# Editing a minibinder against L-threonylcarbamoyladenylate synthase

The surface this binder covers on L-threonylcarbamoyladenylate synthase runs from an exposed, charged helix, across a loop rich in proline and arginine, into a pocket lined with small polar and hydrophobic side chains. The starting design, a 66-residue minibinder, laid its first two helices against the outer part of this surface and reached toward the pocket with its third helix and C-terminal tail.

Target sequence: MSSWALPRRRSEPYTNRSSITLLLPLHGEPLVARPRVIRVDPEQPDPRAIEEAARAVRGGGLVVYPTDTVYGLGADPLSREAVLRVYRAKERPLGRPLPVLVSGSEAAERLARVTPEARRLMDRFWPGALTIVLEARPQLPEELHGGTGKVGVRMPAHPVALELIRASGGALVGTSANLHGRPSPRTAEEALEQLGDRVDIVLDAGPAPGGTPSTVVDLTTRPPRILRRGPITREEVEKVLGVEVEG

Starting binder: MTLEEFERRSRALMAYFDEHREELEEQARELGFSSVDEYFYALWKLMRESMGEDPDALLDASFDDI

A model of the two together, with the target as the first chain:
Amino acid sequence: MSSWALPRRRSEPYTNRSSITLLLPLHGEPLVARPRVIRVDPEQPDPRAIEEAARAVRGGGLVVYPTDTVYGLGADPLSREAVLRVYRAKERPLGRPLPVLVSGSEAAERLARVTPEARRLMDRFWPGALTIVLEARPQLPEELHGGTGKVGVRMPAHPVALELIRASGGALVGTSANLHGRPSPRTAEEALEQLGDRVDIVLDAGPAPGGTPSTVVDLTTRPPRILRRGPITREEVEKVLGVEVEG
Amino acid sequence: MTLEEFERRSRALMAYFDEHREELEEQARELGFSSVDEYFYALWKLMRESMGEDPDALLDASFDDI
């Protein structure tokens, strides 16, 4: 139910109480222009749909998109205003950092300090189910990382996500497209049910694959730490790094 | 304060700024901030600094299913 039917024009009052009395093009039927839901092929998304969504991202908009796990909520990670919109849309507590999905190691280097250890992990596991926590560069708004100075980055293994990330400049906020505390959505419909008109575009590629969320490794500490277990094991990370990893 | 209390207060502060945005834009200007968002963040940062918990605890609590 919308309480937004209030705005009245400065015009003469209508006296007709029949169904015809409020036939204003702007108010006759609420056209929910937001969000736009655009169906795309999950393997070969229409480049025009991708560009429309990327344009929204570049303009500070919020886009729901599929990833190799669940549906994500994307925004320009370099836009303080867009980042704050993500927190508002999800009702997520400010202070909980947002991860960033990237098109590859070059994009990650623009956002974070990519150490030789991080590079080895990227070369071995990206695109894929490894999130790497690194020191954030100053151009990332502090709201994005909650003042921790650390950002988790990942290159997702999903064609729609990668096309959107690339078209958006190589980096995109990548948090699950749910209200805080609610289940992560595996379909565009589930994301719409939770976020509704709080987002600008939904790219619907059918059900996301689901599965185990990415492994999260923190490379900002010595020793490195596993913050979340996932498909890539601590032992596999240790083999690439050549050191013991806690967690 | 605890992480749970900090998060509750963060949500409340954000909601208050959203609800009273026009008034707070004027207040931000009077206080010398360049925007209401800068004003909001300044207050939030003071609250964050008073939390007293390890910053890594915020990071550890933060990861989604993505």

All structures and binding changes described here were computed, and none was checked by measurement. Each trial was compared with the baseline, meaning the best design up to that point. Edited residues always belong to the binder, and residues numbered above 66 always belong to the target.

## Trial 1: K45E/D65Y/I66V

Lys45, in helix 2, formed a salt bridge with the target's Glu142. In the tail, Asp65 hydrogen-bonded to Thr69 and Ser184, while Ile66 rested against Thr67, Gly174 and Thr175.

The variant came out behind in the prediction and could not be placed reliably. Putting a glutamate opposite Glu142 may have turned attraction into repulsion, but the tail edits could equally have contributed.

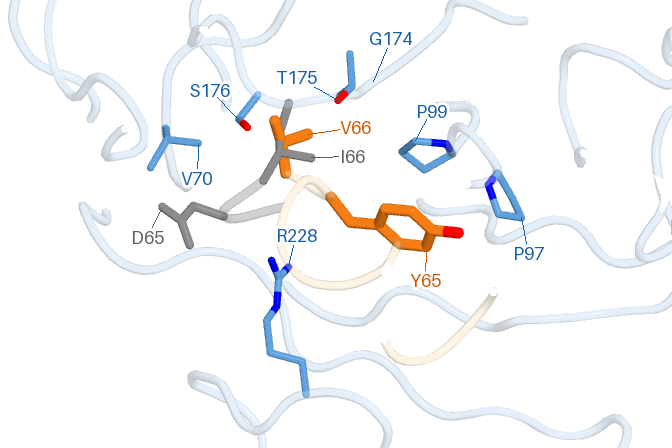
I66V and D65Y near the target's Val70, Thr175 and Arg228, with old side chains in gray, new ones in orange and target residues in blue. The close-ups each come from a single predicted structure, whose polar contacts are dashed; a bond that most other predictions lack is treated as absent in the text.

## Trial 2: F63W

Phe63, at the start of the tail, lay against the target's Val133 and Val216. Enlarging it to tryptophan left the prediction essentially unchanged.

The new ring kept those partners and reached Pro99, Gly152 and Leu227, and its backbone bonded to Arg228. However, Leu59, Asp64 and Asp65 each gave up an interaction, so the gains and losses may have cancelled.

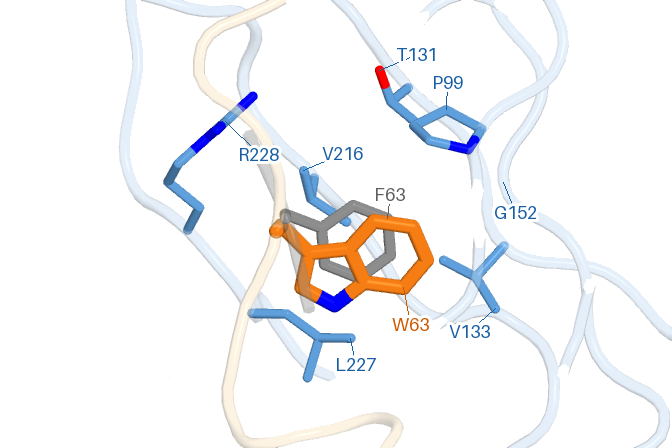
F63W among the target's Pro99, Val133, Val216 and Leu227.

## Trial 3: D65E

This edit lengthened Asp65, the partner of the target's Thr69, Ser184 and Pro213, while keeping its charge. The modelled interface held about level.

Glu65 left those partners for a salt bridge with Arg92, while Asp64 lost its own bridge to Arg92 and its hydrogen bond to Thr175. The longer acid seems to have traded interactions with its neighbour for no net benefit.

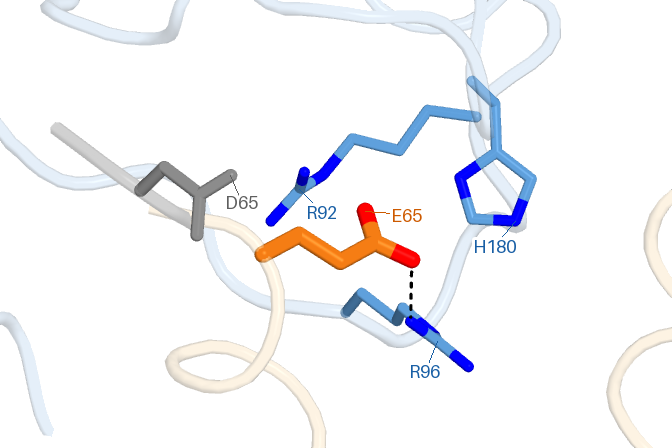
D65E near the target's Arg92, Arg96 and His180, with the old binder laid onto the new pose.

## Trial 4: D37S/F63V/I66V

Three side chains were made smaller: Asp37 against the target's Leu84, Phe63 against Val133 and Val216, and Ile66 against Thr67, Gly174 and Thr175.

The combination was expected to reduce affinity, and it gave no dependable binding pose. The two valines may have underfilled the pocket, though no edit was isolated.

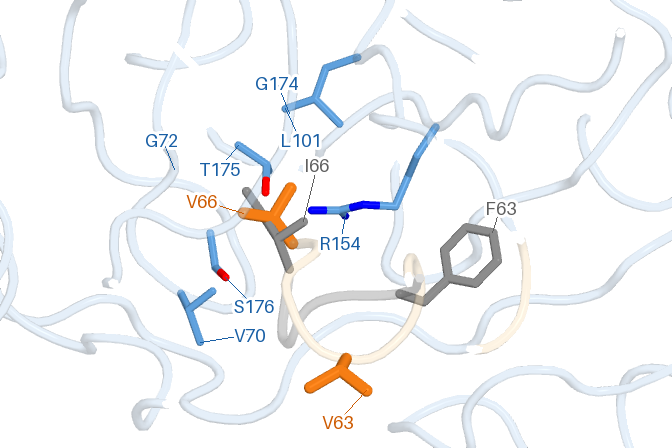
I66V and F63V with the target's Val70, Leu101, Arg154 and Thr175.

## Trial 5: R11P

Arg11, in helix 1, only brushed the target's Glu91 and Pro93. With proline there, the modelled interface deteriorated and the binder's placement became uncertain.

Proline lacks the backbone hydrogen that a helix needs for its internal bonding, so a distorted helix is a likelier cause than the loss of such faint contacts.

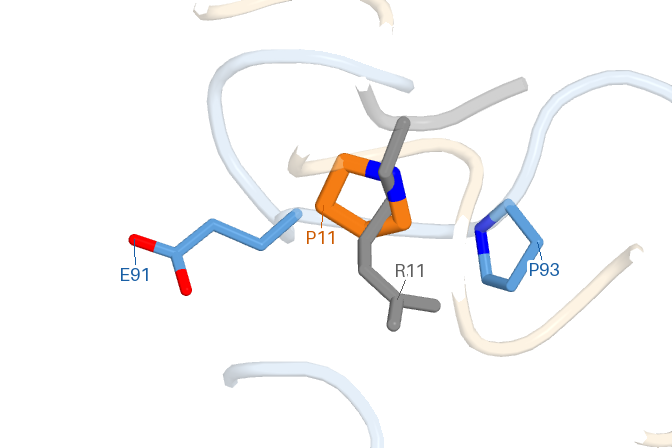
R11P beside the target's Glu91 and Pro93.

## Trial 6: S10N/D37S/E38I

Ser10 grazed the target's Leu94, Asp37 leaned on Leu84, and Glu38 just reached Arg80. Replacing all three put the design behind in the prediction, without a trustworthy pose.

D37S also appeared in trial 4, but it was never tested alone, and these light contacts do not explain the result.

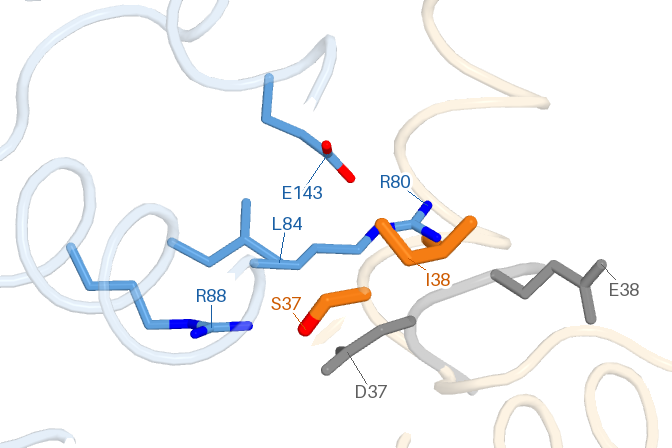
D37S and E38I near the target's Arg80, Leu84 and Arg88, with the variant laid onto the earlier pose.

## Trial 7: L58I/D64Q/D65N

Leu58, in helix 3, lightly touched the target's Gly95, Pro97 and Thr148. Asp64 formed a salt bridge with Arg92 and hydrogen bonds with Thr175 and Ser176, and Asp65 bonded to Thr69 and Ser184.

Reduced affinity was predicted, and no convincing complex emerged. Amides can still hydrogen-bond, but they lack the negative charge that plausibly suits a pocket flanked by arginines.

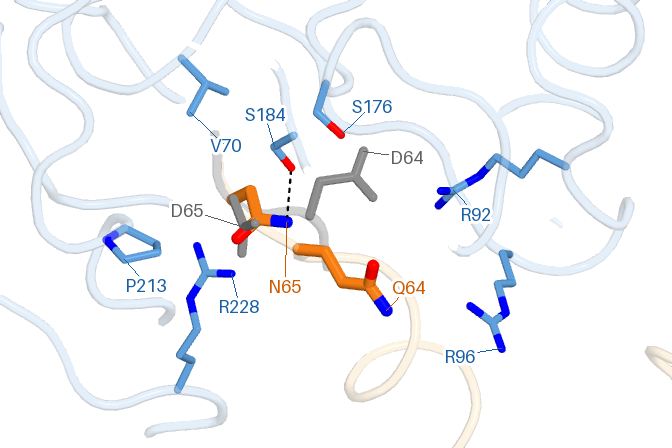
D65N and D64Q near the target's Arg92, Ser176, Ser184 and Arg228.

## Trial 8: E38W

Glu38, in helix 2, made only glancing contact with the target's Arg80. The tryptophan variant came out behind in the prediction, with its position on the target unresolved.

The large ring may have been hard to accommodate at this edge of the interface, although there was no reliable structure to show it.

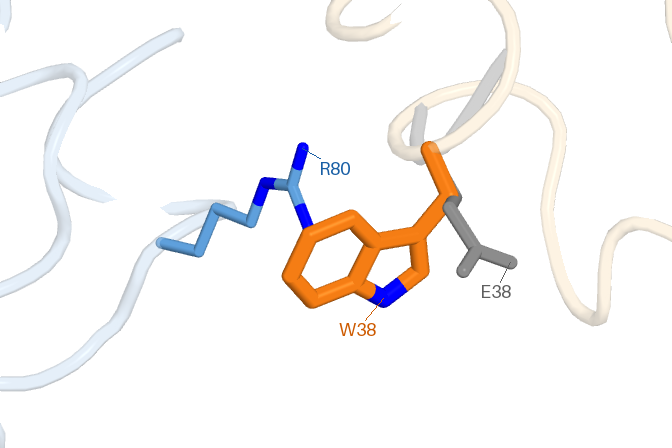
E38W beside the target's Arg80, with the variant laid onto the earlier pose.

## Trial 9: L58R/D64A/D65G

Leu58, which skimmed the target's Gly95, Pro97 and Thr148, became arginine. Asp64, the partner of Arg92 and Thr175, and Asp65, the partner of Ser184, were cut back to alanine and glycine.

The modelled interface deteriorated, again leaving no credible pose. As in trial 7, losing both acids is a reasonable suspect, but position 58 changed both times too.

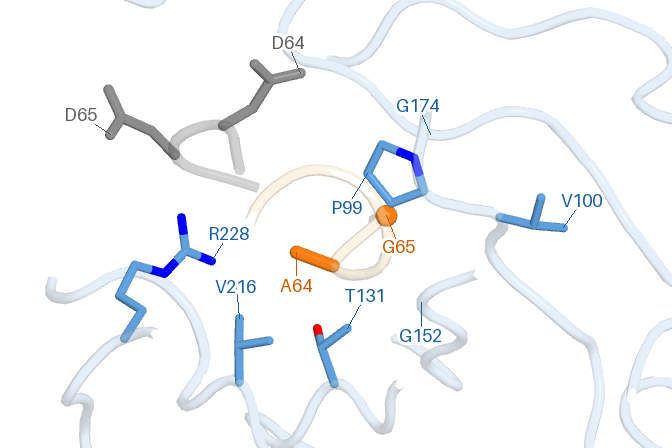
D64A and D65G near the target's Pro99, Thr131 and Arg228, with the variant laid onto the earlier pose.

## Trial 10: F40A

Phe40, in helix 2, pressed against the target's Leu94. Trimming it to alanine was expected to enhance affinity by a large margin, and this design became the baseline.

Ala40 had no lasting contact with the target, but its surroundings rearranged. Glu38 gained a salt bridge with Arg80, and Arg21 settled against Arg88. Meanwhile, Glu7 left Pro93, Met14 left Arg88, and Asp18 lost its salt bridge with Arg88. The bulky ring may have kept the helices from seating well, though the contacts alone do not explain so large a gain.

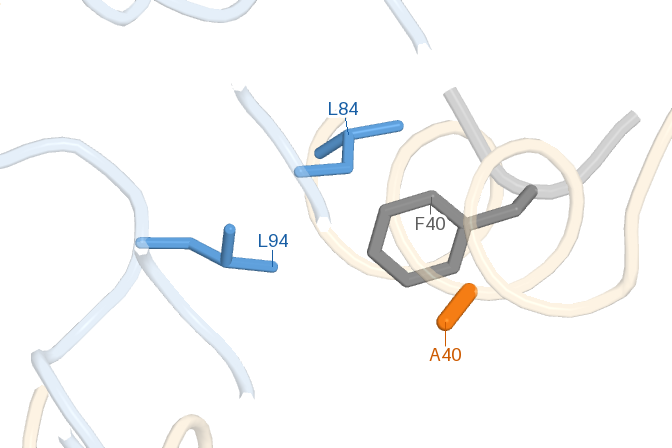
F40A next to the target's Leu84 and Leu94.

## Trial 11: A12S/D18E/E38V

In the F40A baseline, Ala12 had no regular target partner, Asp18 lay against Arg88, and Glu38 touched Leu84 and formed a salt bridge with Arg80. The modelled interface improved, and all three edits were carried forward.

Ser12 remained out of contact. Glu18 formed a salt bridge with Arg88, presumably helped by its longer reach, and Val38 stayed against Arg80 without the charge pairing. Nearby, Ser34 and Ser35 gained hydrogen bonds to Glu81, although Asp37 also came close to that like charge. No single edit can be given the credit.

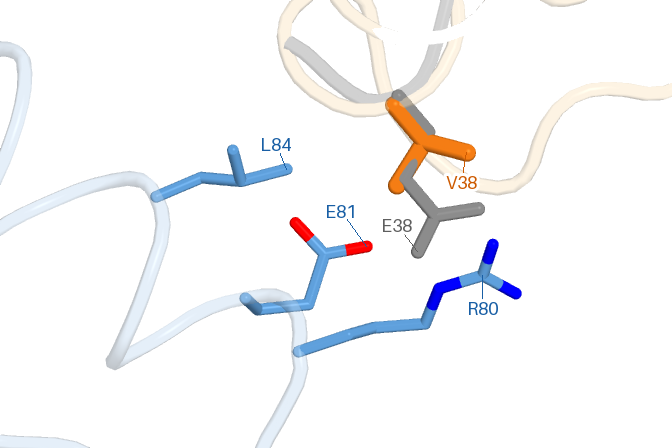
E38V near the target's Arg80, Glu81 and Leu84, with the old binder laid onto the new pose.

## Trial 12: W44Y

Trp44, in helix 2, covered the target's Leu94, Gly95 and Gly146. Tyrosine made no appreciable difference to the prediction, so tryptophan stayed.

Tyr44 lost Gly146 but kept the other partners and hydrogen-bonded to the backbone of Leu94, while Arg48 gained a salt bridge with Glu142. Either aromatic ring appears able to cover this stretch of loop.

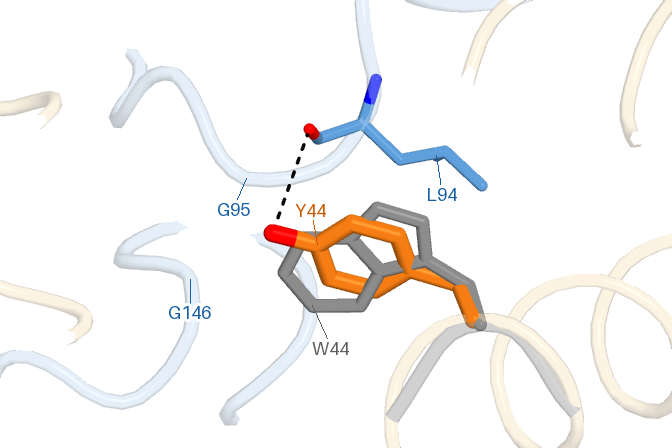
W44Y against the target's Leu94, Gly95 and Gly146.

## Trial 13: Q27Y/S34N/P55T

The binder's Gln27 had no persistent target contact. Ser34, in the loop before helix 2, hydrogen-bonded to Glu81, and Pro55, in helix 3, sat against Gly147 and Thr148. Together, the replacements were expected to reduce affinity.

Tyr27 found no partner, Asn34 only grazed Glu81, and Thr55 kept Thr148 alone. These losses may have outweighed the new contacts that Trp44 and Leu59 made elsewhere.

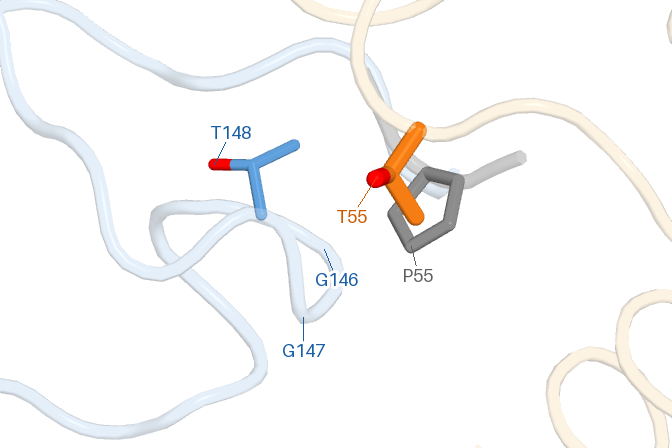
P55T beside the target's Gly146, Gly147 and Thr148.

## Trial 14: E26Q/S34Q/D65F

Glu26 made no sustained contact, while Ser34 bonded to the target's Glu81. Asp65 bonded to Thr69 and Ser184 and nestled against Val70 and Pro213. This set came out behind in the prediction.

Gln26 stayed clear of the target, Gln34 exchanged its hydrogen bond for contact with Arg80, and Phe65 merely brushed Pro213 and Arg228. Hydrogen bonds were lost at both 34 and 65, so either site could account for the decline.

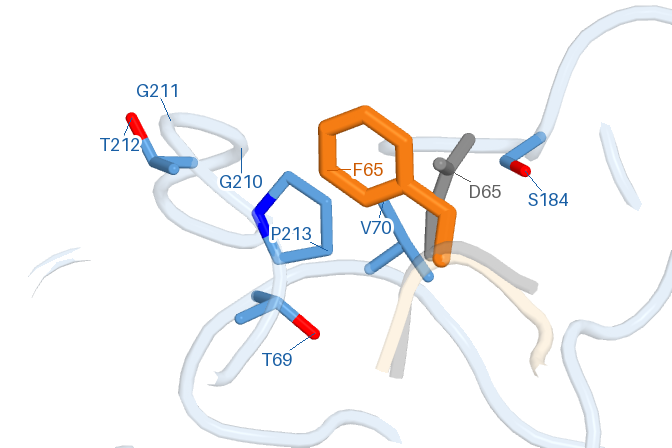
D65F near the target's Thr69, Val70, Ser184 and Pro213.

## Trial 15: D64Y

Asp64 held a salt bridge with the target's Arg92 and hydrogen bonds with Thr175 and Ser176. When it alone became tyrosine, the modelled interface deteriorated.

The pose shifted, and Tyr64 lay against Pro99, Thr131, Gly152, Val133 and Val216, the last two being Phe63's partners in earlier designs. This new packing apparently could not replace the aspartate's polar network, an inference consistent with trials 7 and 9.

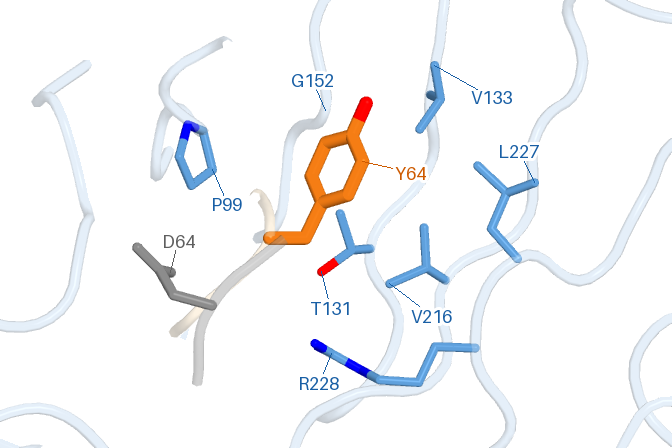
D64Y among the target's Pro99, Thr131, Val133 and Val216, with the old binder laid onto the new pose.

## Trial 16: Y39L

Tyr39, in helix 2, had no consistent contact with the target. Changing it to leucine was predicted to reduce affinity.

Leu39 had no steady partner either, and Glu18 merely gained some packing against Arg88. The contacts do not explain the loss, though the tyrosine may support the binder's own fold.

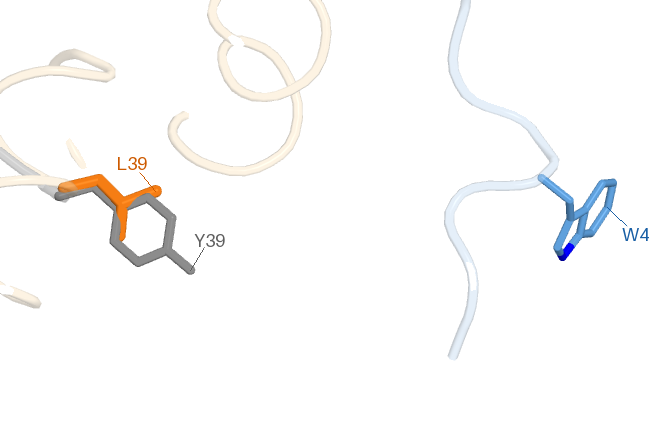
Y39L shown with the target's Trp4.

## Trial 17: R11L

In the current baseline, Arg11 had no stable hold on the target. Leucine came out ahead in the prediction and was carried forward.

Leu11 settled onto Pro93, Glu7 regained contact with that proline, and Met14 reached Tyr87 and Arg92, although Tyr41 left Leu94 and Trp44 left Gly146. Leucine probably suits this position because it offers a nonpolar surface to the target's proline ring while favoring a helix, unlike the proline of trial 5.

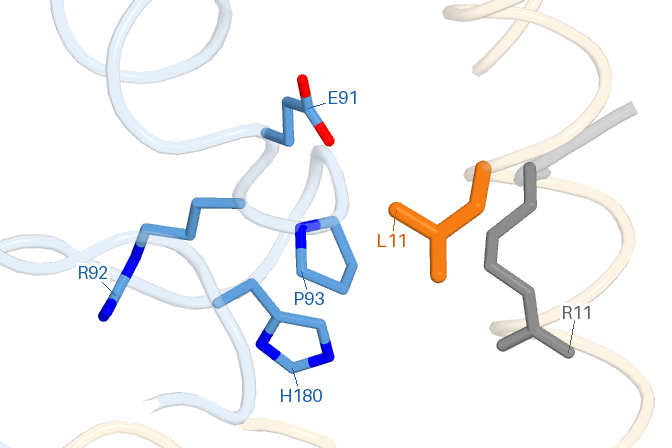
R11L beside the target's Glu91, Arg92 and Pro93.

## Trial 18: R21Y

Arg21, in helix 1, lay against the target's Arg88 despite their like charges. The modelled interface deteriorated with tyrosine in its place.

Tyr21 touched the target's His27 instead, and Glu18 lost its salt bridge with Arg88. Removing an apparent repulsion thus seems to have disturbed a useful pairing next door.

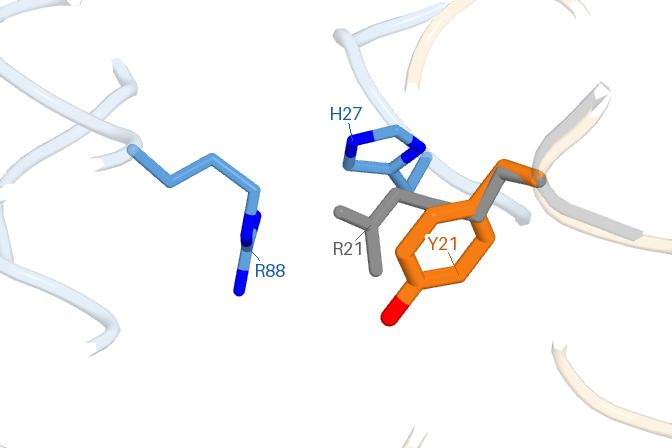
R21Y near the target's His27 and Arg88, with the old binder laid onto the new pose.

## What this target wants from a binder

The best design came from trial 17 and carried R11L/A12S/D18E/E38V/F40A. It finished far ahead of the starting design in the prediction, with a confidently modelled interface.

Final binder: MTLEEFERRSLSLMAYFEEHREELEEQARELGFSSVDVYAYALWKLMRESMGEDPDALLDASFDDI

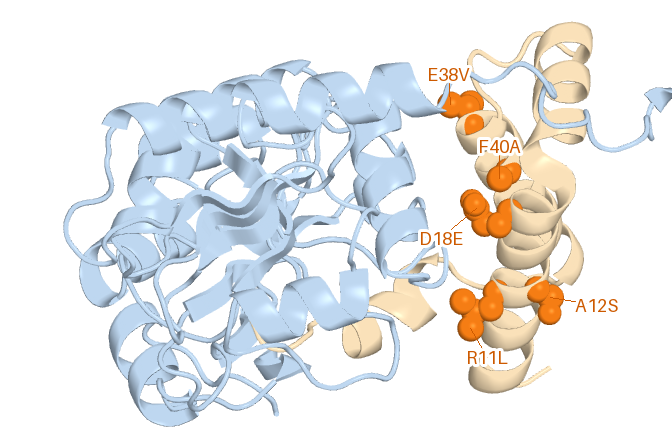
The final complex, with the target in pale blue, the binder in pale orange and the side chains that differ from the start as orange spheres.

In the pocket, the predictions favor keeping the original tail. That means an aromatic residue at 63 against Val133 and Val216, and aspartate at 64 for Arg92, Thr175 and Ser176. At 65, either acid served. Ile66 filled the space by Val70 and Leu101, though it was never edited alone. In helix 3, Asp56 and Asp60 paired with Lys150 and Arg225, but neither was tested.

Along the first two helices, the predictions favor a small residue at 40, leucine at 11 against Pro93, and an aromatic ring at 44 over Leu94 and Gly95. With less direct support, they also favor glutamate at 18 for Arg88, serine at 34 for Glu81, valine at 38 by Arg80, and lysine at 45 for Glu142.

The changes that the predictions argue against are proline at 11, tryptophan at 38, and stripping the acids from the tail. They also caution against replacing Tyr39 or Arg21 simply because one looks idle and the other looks repulsive.